The binder covered a mostly helical face of a bacterial HPt domain-containing protein. A hydrophobic patch ran from the target's N-terminal loop across neighbouring helices, bordered by acidic side chains on one side and by basic and polar ones on the other.

Target sequence: MEFSKEDMMEIMAVFKAESAENLAVLTDKMKEIEKNPTNPAAIELLHRTSHSMKGAARMLGLTPIEEIGRLLEDGFKAAKEGRPVLNANTIAIINEAVHSVGMLIEKLSTEGTMDGIDITAIQKKLEQFK

Starting binder, an 86-residue minibinder: MSARETVKEILIEELNLDPDDEEEREFLELMLQLQKVPIDDLEESGKITREDFLEAFEYEFRTSPVFALAVEKAFRALDEIRRRKQ

Predicted complex (target, then binder):
Amino acid sequence: MEFSKEDMMEIMAVFKAESAENLAVLTDKMKEIEKNPTNPAAIELLHRTSHSMKGAARMLGLTPIEEIGRLLEDGFKAAKEGRPVLNANTIAIINEAVHSVGMLIEKLSTEGTMDGIDITAIQKKLEQFK
Amino acid sequence: MSARETVKEILIEELNLDPDDEEEREFLELMLQLQKVPIDDLEESGKITREDFLEAFEYEFRTSPVFALAVEKAFRALDEIRRRKQ
Repeated sequence: MEFSKEDMMEIMAVFKAESAENLAVLTDKMKEIEKNPTNPAAIELLHRTSHSMKGAARMLGLTPIEEIGRLLEDGFKAAKEGRPVLNANTIAIINEAVHSVGMLIEKLSTEGTMDGIDITAIQKKLEQFK
Repeated sequence: MSARETVKEILIEELNLDPDDEEEREFLELMLQLQKVPIDDLEESGKITREDFLEAFEYEFRTSPVFALAVEKAFRALDEIRRRKQ
């Protein structure tokens, strides 16, 4: 069984709105991390938001977004556990990853596909965030 | 038994699904796809009971609008399948 075309359009509209909110939270909290990279409340929210973004993408089979979400979730979990994974280099990588997800969602919204955006480079950079 | 197999059995029992009916099998697979996050959470915790699944499902349903919408549409589709068979 697959969702109807109309139902899938509705689900994708809600996903886009939910993702825009999640990206806004990630962007905003990364500004706090730049000032205080050990802020436990900011790290907790970054971790939960990454988890939610991964989950929504996984449910819908949106593999590139799921992969970036997973890598962000893993890194923020490590930060939450006290590992010193947040520094100027990894903060820049995280901000690039958030931007990449935004581009993926925009392409999906306007073209119906994420094809043509290669996430290999940002995936490799995110390996440093562990 | 894996968390996925446990959730599959719960869904078959709770919804009285017929695994020999192609449309109800397809619904079961759709529900398992939608619940990958609650299933993964149960697998990681190692606590795979009916109550654990219902708690994880309820949490996701309350906290993810896209999950709640997708699940509601899936249940509506099952109701339509069964109405056609009556």

All structures and binding outcomes described here were computed predictions, not measurements.

The starting binder made contact through two helices. Helix 2 lay against the target's M1, F3, G55, R58 and M59. Helix 4 covered the target's M1, F3, I11, V14, F15 and M59 and reached its acidic D7, E10 and E18. Each mutant was made from the best design so far and compared with it.

## Mutant 1: V66I

V66I was predicted to reduce binding. In helix 4, the binder's V66 had rested against the target's F15, E18 and M59, with a backbone hydrogen bond to E18. Isoleucine extended the contact to I11, V14 and L60, but that hydrogen bond disappeared and the binder's A70 lost touch with M59. The extra carbon may have shifted the helix, costing more than the added surface repaid. Valine was kept.

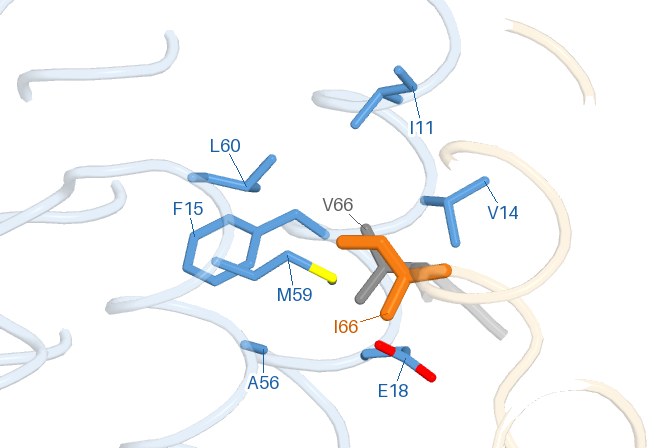
V66I is shown near the target's F15, E18 and M59, with the old side chain in gray, the new one in orange and target residues in blue. These views use one predicted model apiece and draw its polar contacts as dashes; the description keeps to bonds found in a majority of the models.

## Mutant 2: A70L

The complex bearing A70L was likely about as tight as the starting one. One turn further along helix 4, alanine had touched the target's F3 and M59, and leucine also reached I11 and L60. Neighbouring binder residues gained some contacts and lost others, including that of L34 with the target's F3. The hydrophobic patch apparently accepted leucine by redistributing its packing. The mutation was not kept.

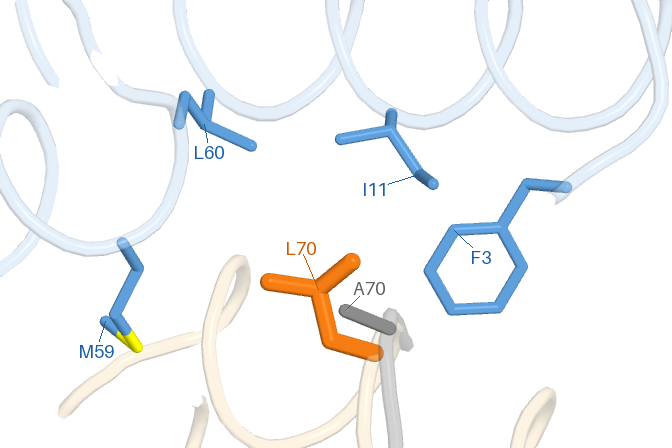
A70L is shown with the target's F3, I11, M59 and L60.

## Mutant 3: P65Q

P65Q brought no appreciable change in predicted binding. The binder's P65, at the start of helix 4, had only grazed the target's V14 and E18. Glutamine, which has the backbone NH that proline lacks, made a backbone hydrogen bond to E18, while the binder's A70 lost contact with M59. These small changes may have cancelled, and proline stayed.

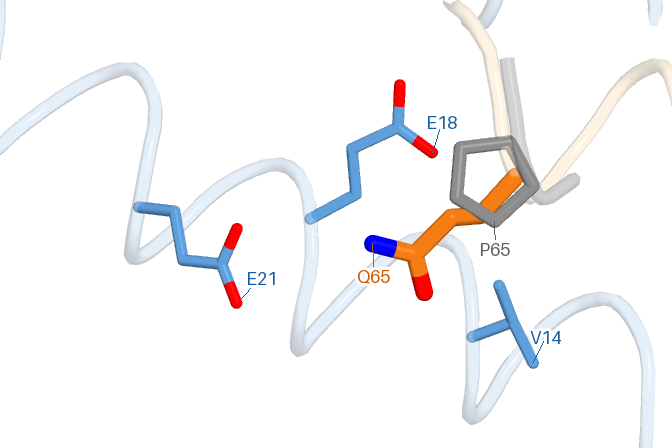
P65Q is shown with the target's V14, E18 and E21.

## Mutant 4: A70L, K73I, A74L and I81R

Predicted binding fell after A70L, K73I, A74L and I81R, all in helix 4. The binder's K73 had done two jobs, laying its carbon chain against the target's F3 and I11 while forming salt bridges with D7 and E10. Isoleucine kept the hydrophobic contacts but could not pair with the acids. The binder's L70 reached I11, L74 touched M1 instead of F3, and R81 gave up isoleucine's contact with M1. Helix 2 also lost its contacts with F3.

Since A70L alone had been neutral, the other mutations or their combination probably caused the decline. None was kept.

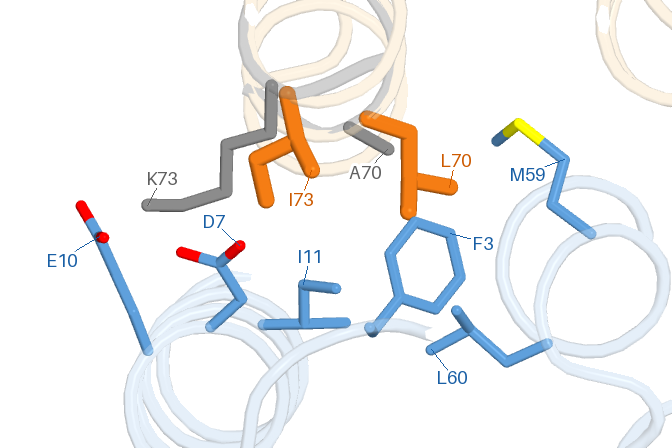
K73I and A70L are shown with the target's F3, D7, E10, I11, M59 and L60.

## Mutant 5: E23D

The predicted consequence of E23D was preserved binding. This helix 2 position only brushed the target's M1, whether it held glutamate or aspartate. Shortening a peripheral side chain while keeping its charge offered little to gain or lose, and the starting design remained the best so far.

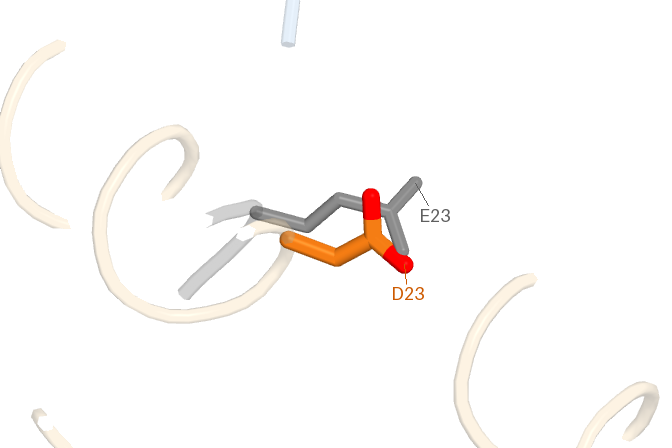
E23D is shown with no target residue close enough to be drawn.

## Mutant 6: L30F, Q33R, L69Y and I81V

With L30F, Q33R, L69Y and I81V introduced, binding was expected to weaken greatly. In helix 2, the binder's F30 retained the target's F3 but lost M1, and R33 lost glutamine's hydrogen bond to the backbone of M59. In helix 4, Y69 hydrogen-bonded to D7 and E10 but left V14, and the shorter V81 no longer reached M1.

New polar contacts, including a salt bridge from the binder's D40 to the target's K54, evidently did not compensate. Thinner hydrophobic coverage was a plausible cause, though no single mutation could be blamed. The set was discarded.

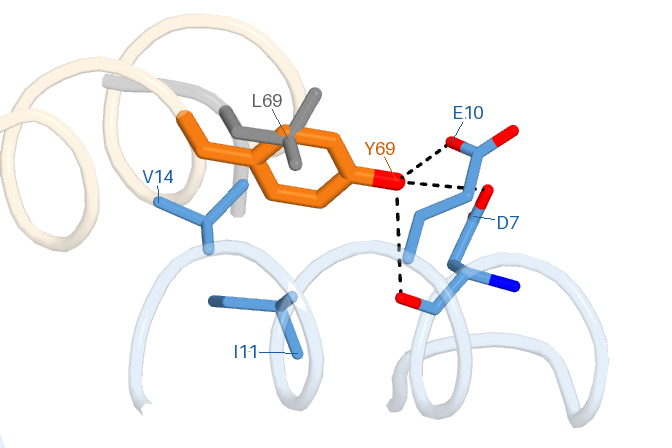
L69Y is shown with the target's D7, E10, I11 and V14.

## Mutant 7: V37Q

V37Q was predicted to enhance binding greatly. In helix 2, valine had touched only the target's G55. Glutamine kept that contact and extended to H51, lying against it and hydrogen-bonding to both its side chain and its backbone. Across the interface, the binder's S64 gained a hydrogen bond to the target's E18, while P65 and V66 settled against E18 and V14, respectively.

Glycine leaves room on a helix surface, and a longer side chain ending in an amide seemed well suited to crossing that space to polar partners. The gain could be assigned to this one mutation, and the mutant became the best design so far.

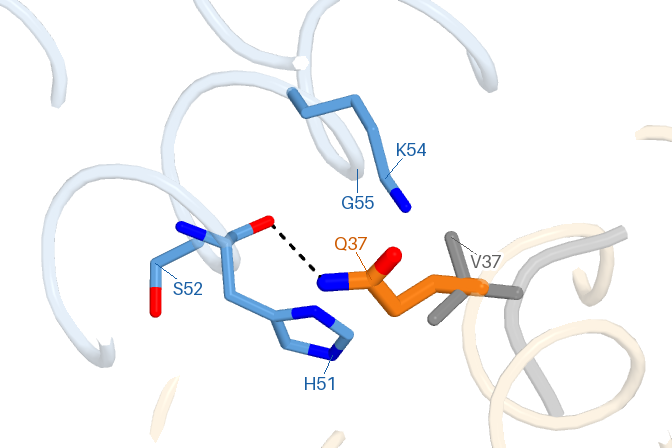
V37Q is shown with the target's H51, S52, K54 and G55.

## Mutant 8: L30I, K36D, P65N and L69R

The complex bearing L30I, K36D, P65N and L69R was likely much looser than that of the best design so far. The binder's I30 and D36 kept their predecessors' partners, and D36 formed no salt bridge with the target's R58 despite its opposite charge. N65 made a backbone hydrogen bond to E18. R69 formed a salt bridge with E10 but surrendered leucine's contact with I11.

Nearby, the binder's S64 lost its hydrogen bond to E18, and V66 lost packing against I11 and E18. Loosening around the start of helix 4 may have outweighed the new polar contacts. None of the mutations was kept.

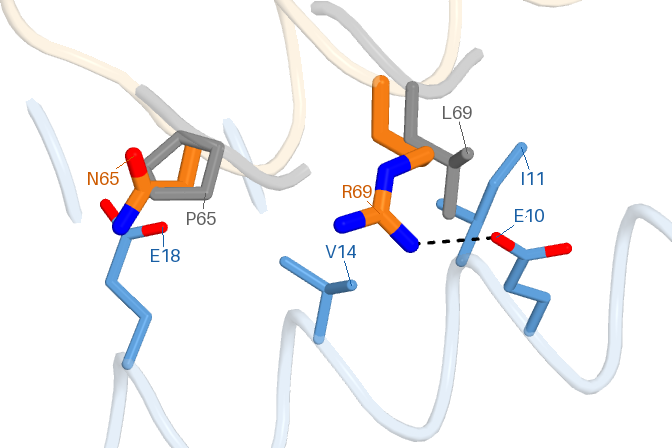
L69R and P65N are shown with the target's E10, I11, V14 and E18.

## Mutant 9: E23D

E23D, now in the binder carrying Q37, gave no real change in predicted binding. Either acid again only skimmed the target's M1, so the position still appeared peripheral. Glutamate was retained.

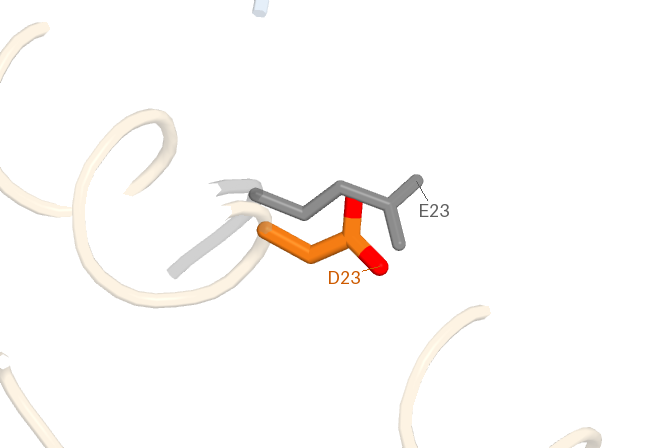
E23D is shown without target residues, none being near enough to draw.

## Mutant 10: E26I, Q33D, K36P and V66T

Binding after E26I, Q33D, K36P and V66T was predicted to be reduced. In helix 2, the binder's I26 still touched the target's M1 but lost the hydrogen bond to its backbone. D33 lost glutamine's hydrogen bonds to the backbone of R58 and M59, and P36 no longer touched R58. Proline may also have strained the helix.

In helix 4, the binder's T66 gave up packing against I11, V14 and E18 but added hydrogen bonds to E18 and the backbone of F15. Its effect could not be separated from the losses in helix 2, and the set was dropped.

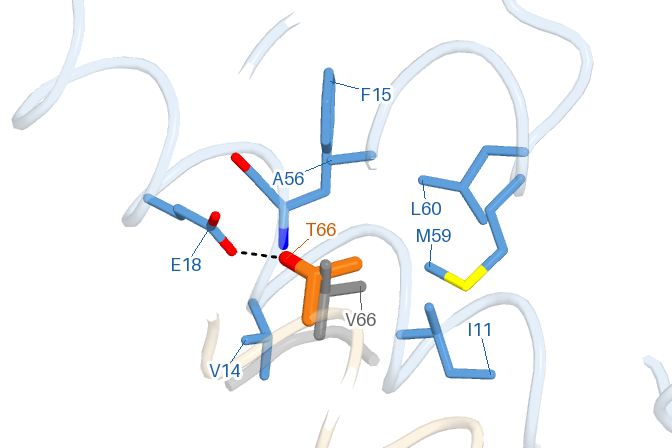
V66T is shown with the target's I11, V14, F15, E18 and M59.

## Mutant 11: Q33N, E44K, S64T and V66T

Together, Q33N, E44K, S64T and V66T left predicted binding about the same. The binder's shorter N33 lost the hydrogen bonds to the target's backbone, and K44 placed a positive charge near the target's K54. In the loop before helix 4, T64 exchanged serine's hydrogen bond to E18 for one to S52 and touched A56. T66 again hydrogen-bonded to F15 and E18, and the binder's Y59 and E60 gained contacts with H51. Gains and losses appeared to balance, and the best design so far was unchanged.

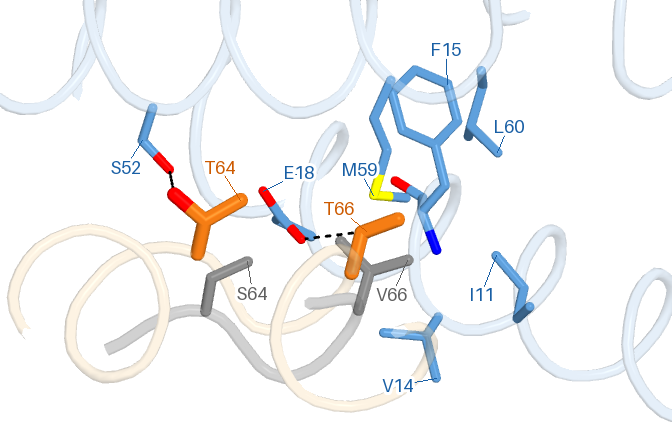
V66T and S64T are shown with the target's F15, E18, S52 and M59.

## Mutant 12: Q37Y, L69K, A70V and K73L

When Q37Y, L69K, A70V and K73L were introduced, predicted binding weakened sharply. The binder's Y37 touched the target's R58 and abandoned H51 and G55. L73 stayed against F3 and I11 but lost the salt bridges to D7 and E10. K69 supplied a replacement bridge to E10, and V70 traded M59 for I11.

Given the earlier effect of V37Q, losing glutamine probably mattered, although this mutant did not isolate it. The set was discarded.

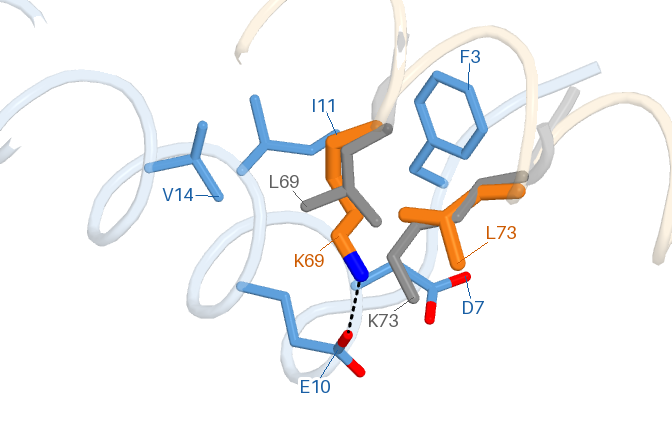
K73L and L69K are shown with the target's F3, D7, E10, I11 and V14.

## Mutant 13: V66N

V66N was predicted to reduce binding greatly. Asparagine kept the backbone hydrogen bond to the target's E18 and the contacts with F15 and M59, but lost valine's packing against I11, V14 and E18. Unlike threonine, it added no hydrogen bond, so it probably left a polar amide unsatisfied on a hydrophobic surface. With isoleucine also disfavored, the site seemed sensitive to both size and chemistry. Valine was kept.

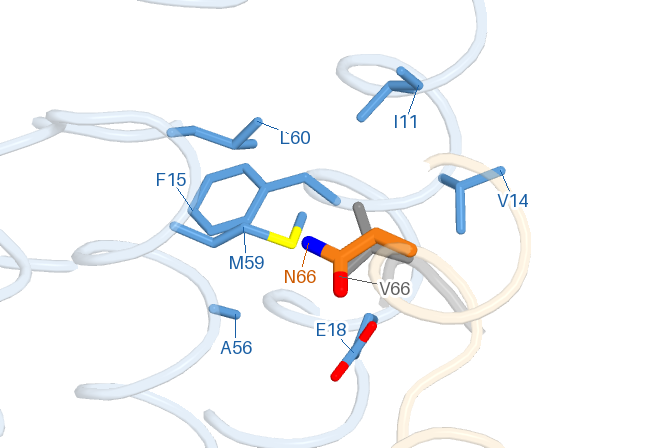
V66N is shown with the target's I11, V14, F15, E18 and M59.

## Mutant 14: T6V, P19E, I48L and V66T

The complex bearing T6V, P19E, I48L and V66T was likely tighter than that of the best design so far. Binder position 6, in helix 1, and positions 19 and 48, in loops, made no lasting target contact before or after. T66 stayed against the target's F15 and M59 and kept the backbone hydrogen bond to E18, while adding hydrogen bonds to E18 and the backbone of F15. Packing against I11, V14 and E18 was lost, as was the contact between the binder's A70 and M59.

Threonine has nearly the shape of valine, with a hydroxyl in place of one methyl, which may explain its fit at this boundary between hydrophobic and polar surface. It was never tested alone, however, and the distant mutations could have acted through the binder's fold. All four were carried forward.

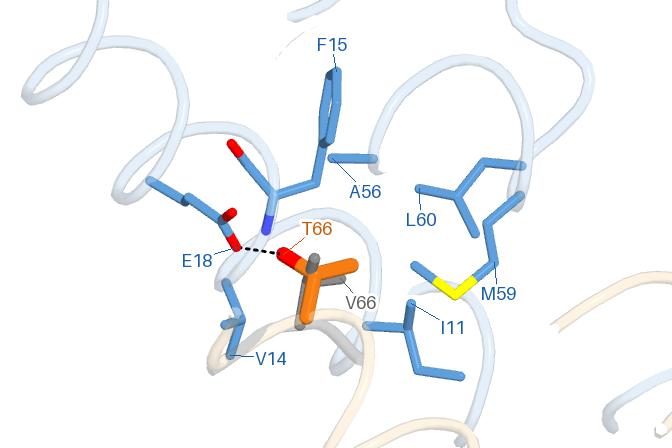
V66T is shown with the target's F15, E18, A56, M59 and L60.

## Mutant 15: S64Y

S64Y made little difference to predicted binding. Serine in this binder loop had hydrogen-bonded to the target's E18, whereas tyrosine lay against S52 and hydrogen-bonded there. The binder's K73 also lost contact with I11. One polar partner apparently substituted for another, and serine was retained.

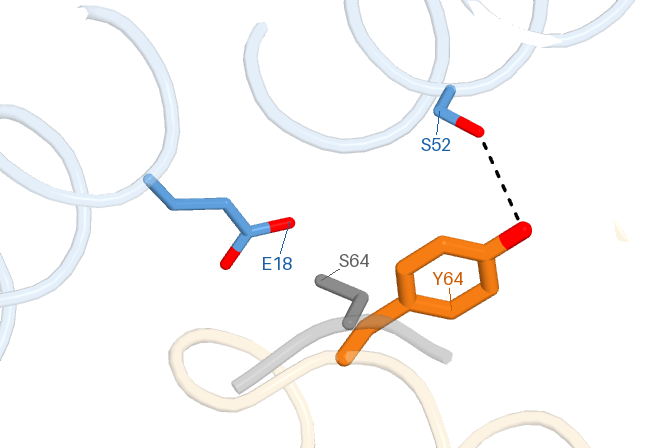
S64Y is shown with the target's E18 and S52.

## Mutant 16: E26Y, Q33Y, K36W and A70I

Predicted binding was much reduced after E26Y, Q33Y, K36W and A70I. The binder's Y26 lost the target's M1, and Y33 lay against M59 while moving its hydrogen bond from the backbone of M59 to that of R58. W36 spread from R58 onto K54 and G55, and I70 added I11 and M59 to its contact with F3.

Meanwhile, the binder's L30 and L34 lost F3, and Q37 lost a hydrogen bond to the backbone of G55. The bulky side chains may have pushed helix 2 out of position. None was kept.

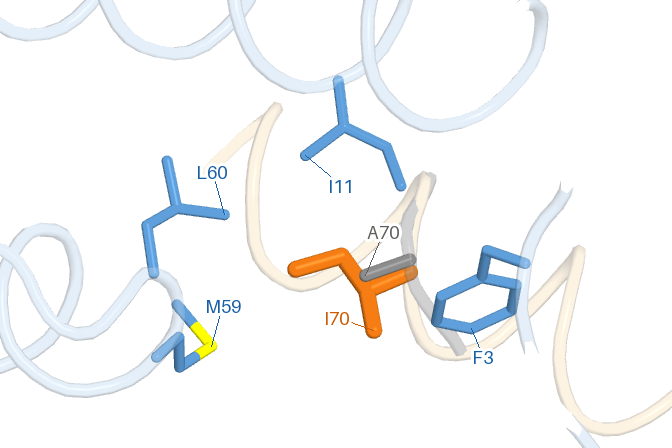
A70I is shown with the target's F3, I11, M59 and L60.

## The final design

The best design overall was mutant 14, which carried T6V, P19E, V37Q, I48L and V66T. It was predicted to bind far better than the starting design, with a confidently modelled interface.

Final sequence: MSAREVVKEILIEELNLDEDDEEEREFLELMLQLQKQPIDDLEESGKLTREDFLEAFEYEFRTSPTFALAVEKAFRALDEIRRRKQ

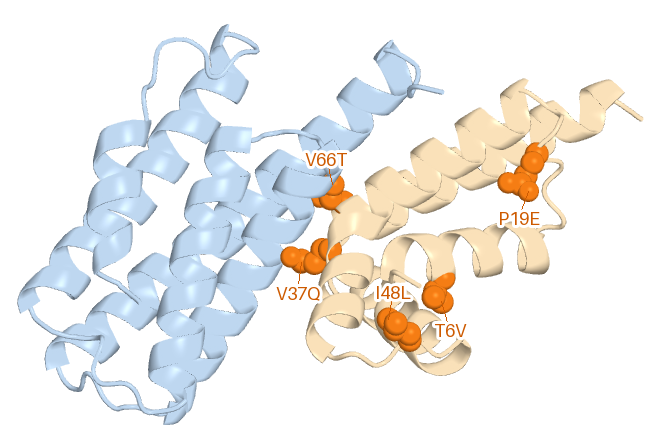
The final complex is shown with the target in pale blue, the binder in pale orange and the side chains that differ from the start as orange spheres.

The predictions favored a hydrophobic centre with well-placed polar groups at its edges. The clearest preference was for glutamine at binder position 37, reaching across the target's G55 to hydrogen-bond with H51 and, in the final model, K54. Position 66 suited a small branched side chain against the target's F15 and M59, either valine or a threonine that could also bond to E18.

The binder's F27, L30, L34, F67, L69 and I81, together with alanines at 70, 74 and 77, covered the target's hydrophobic patch. At its rim, the binder's K73 paired with D7 and E10, D40 paired with R58, and Q33 bonded to the backbone of M59. Binder positions 23, 64, 65 and 70 tolerated the single mutations tried.

The predictions argued against isoleucine or asparagine at binder position 66. Less directly, because the evidence came from combined mutations, they disfavored removing the charge of K73, replacing L69 with a charged or aromatic residue, and putting proline or added aromatic bulk on the contact face of helix 2.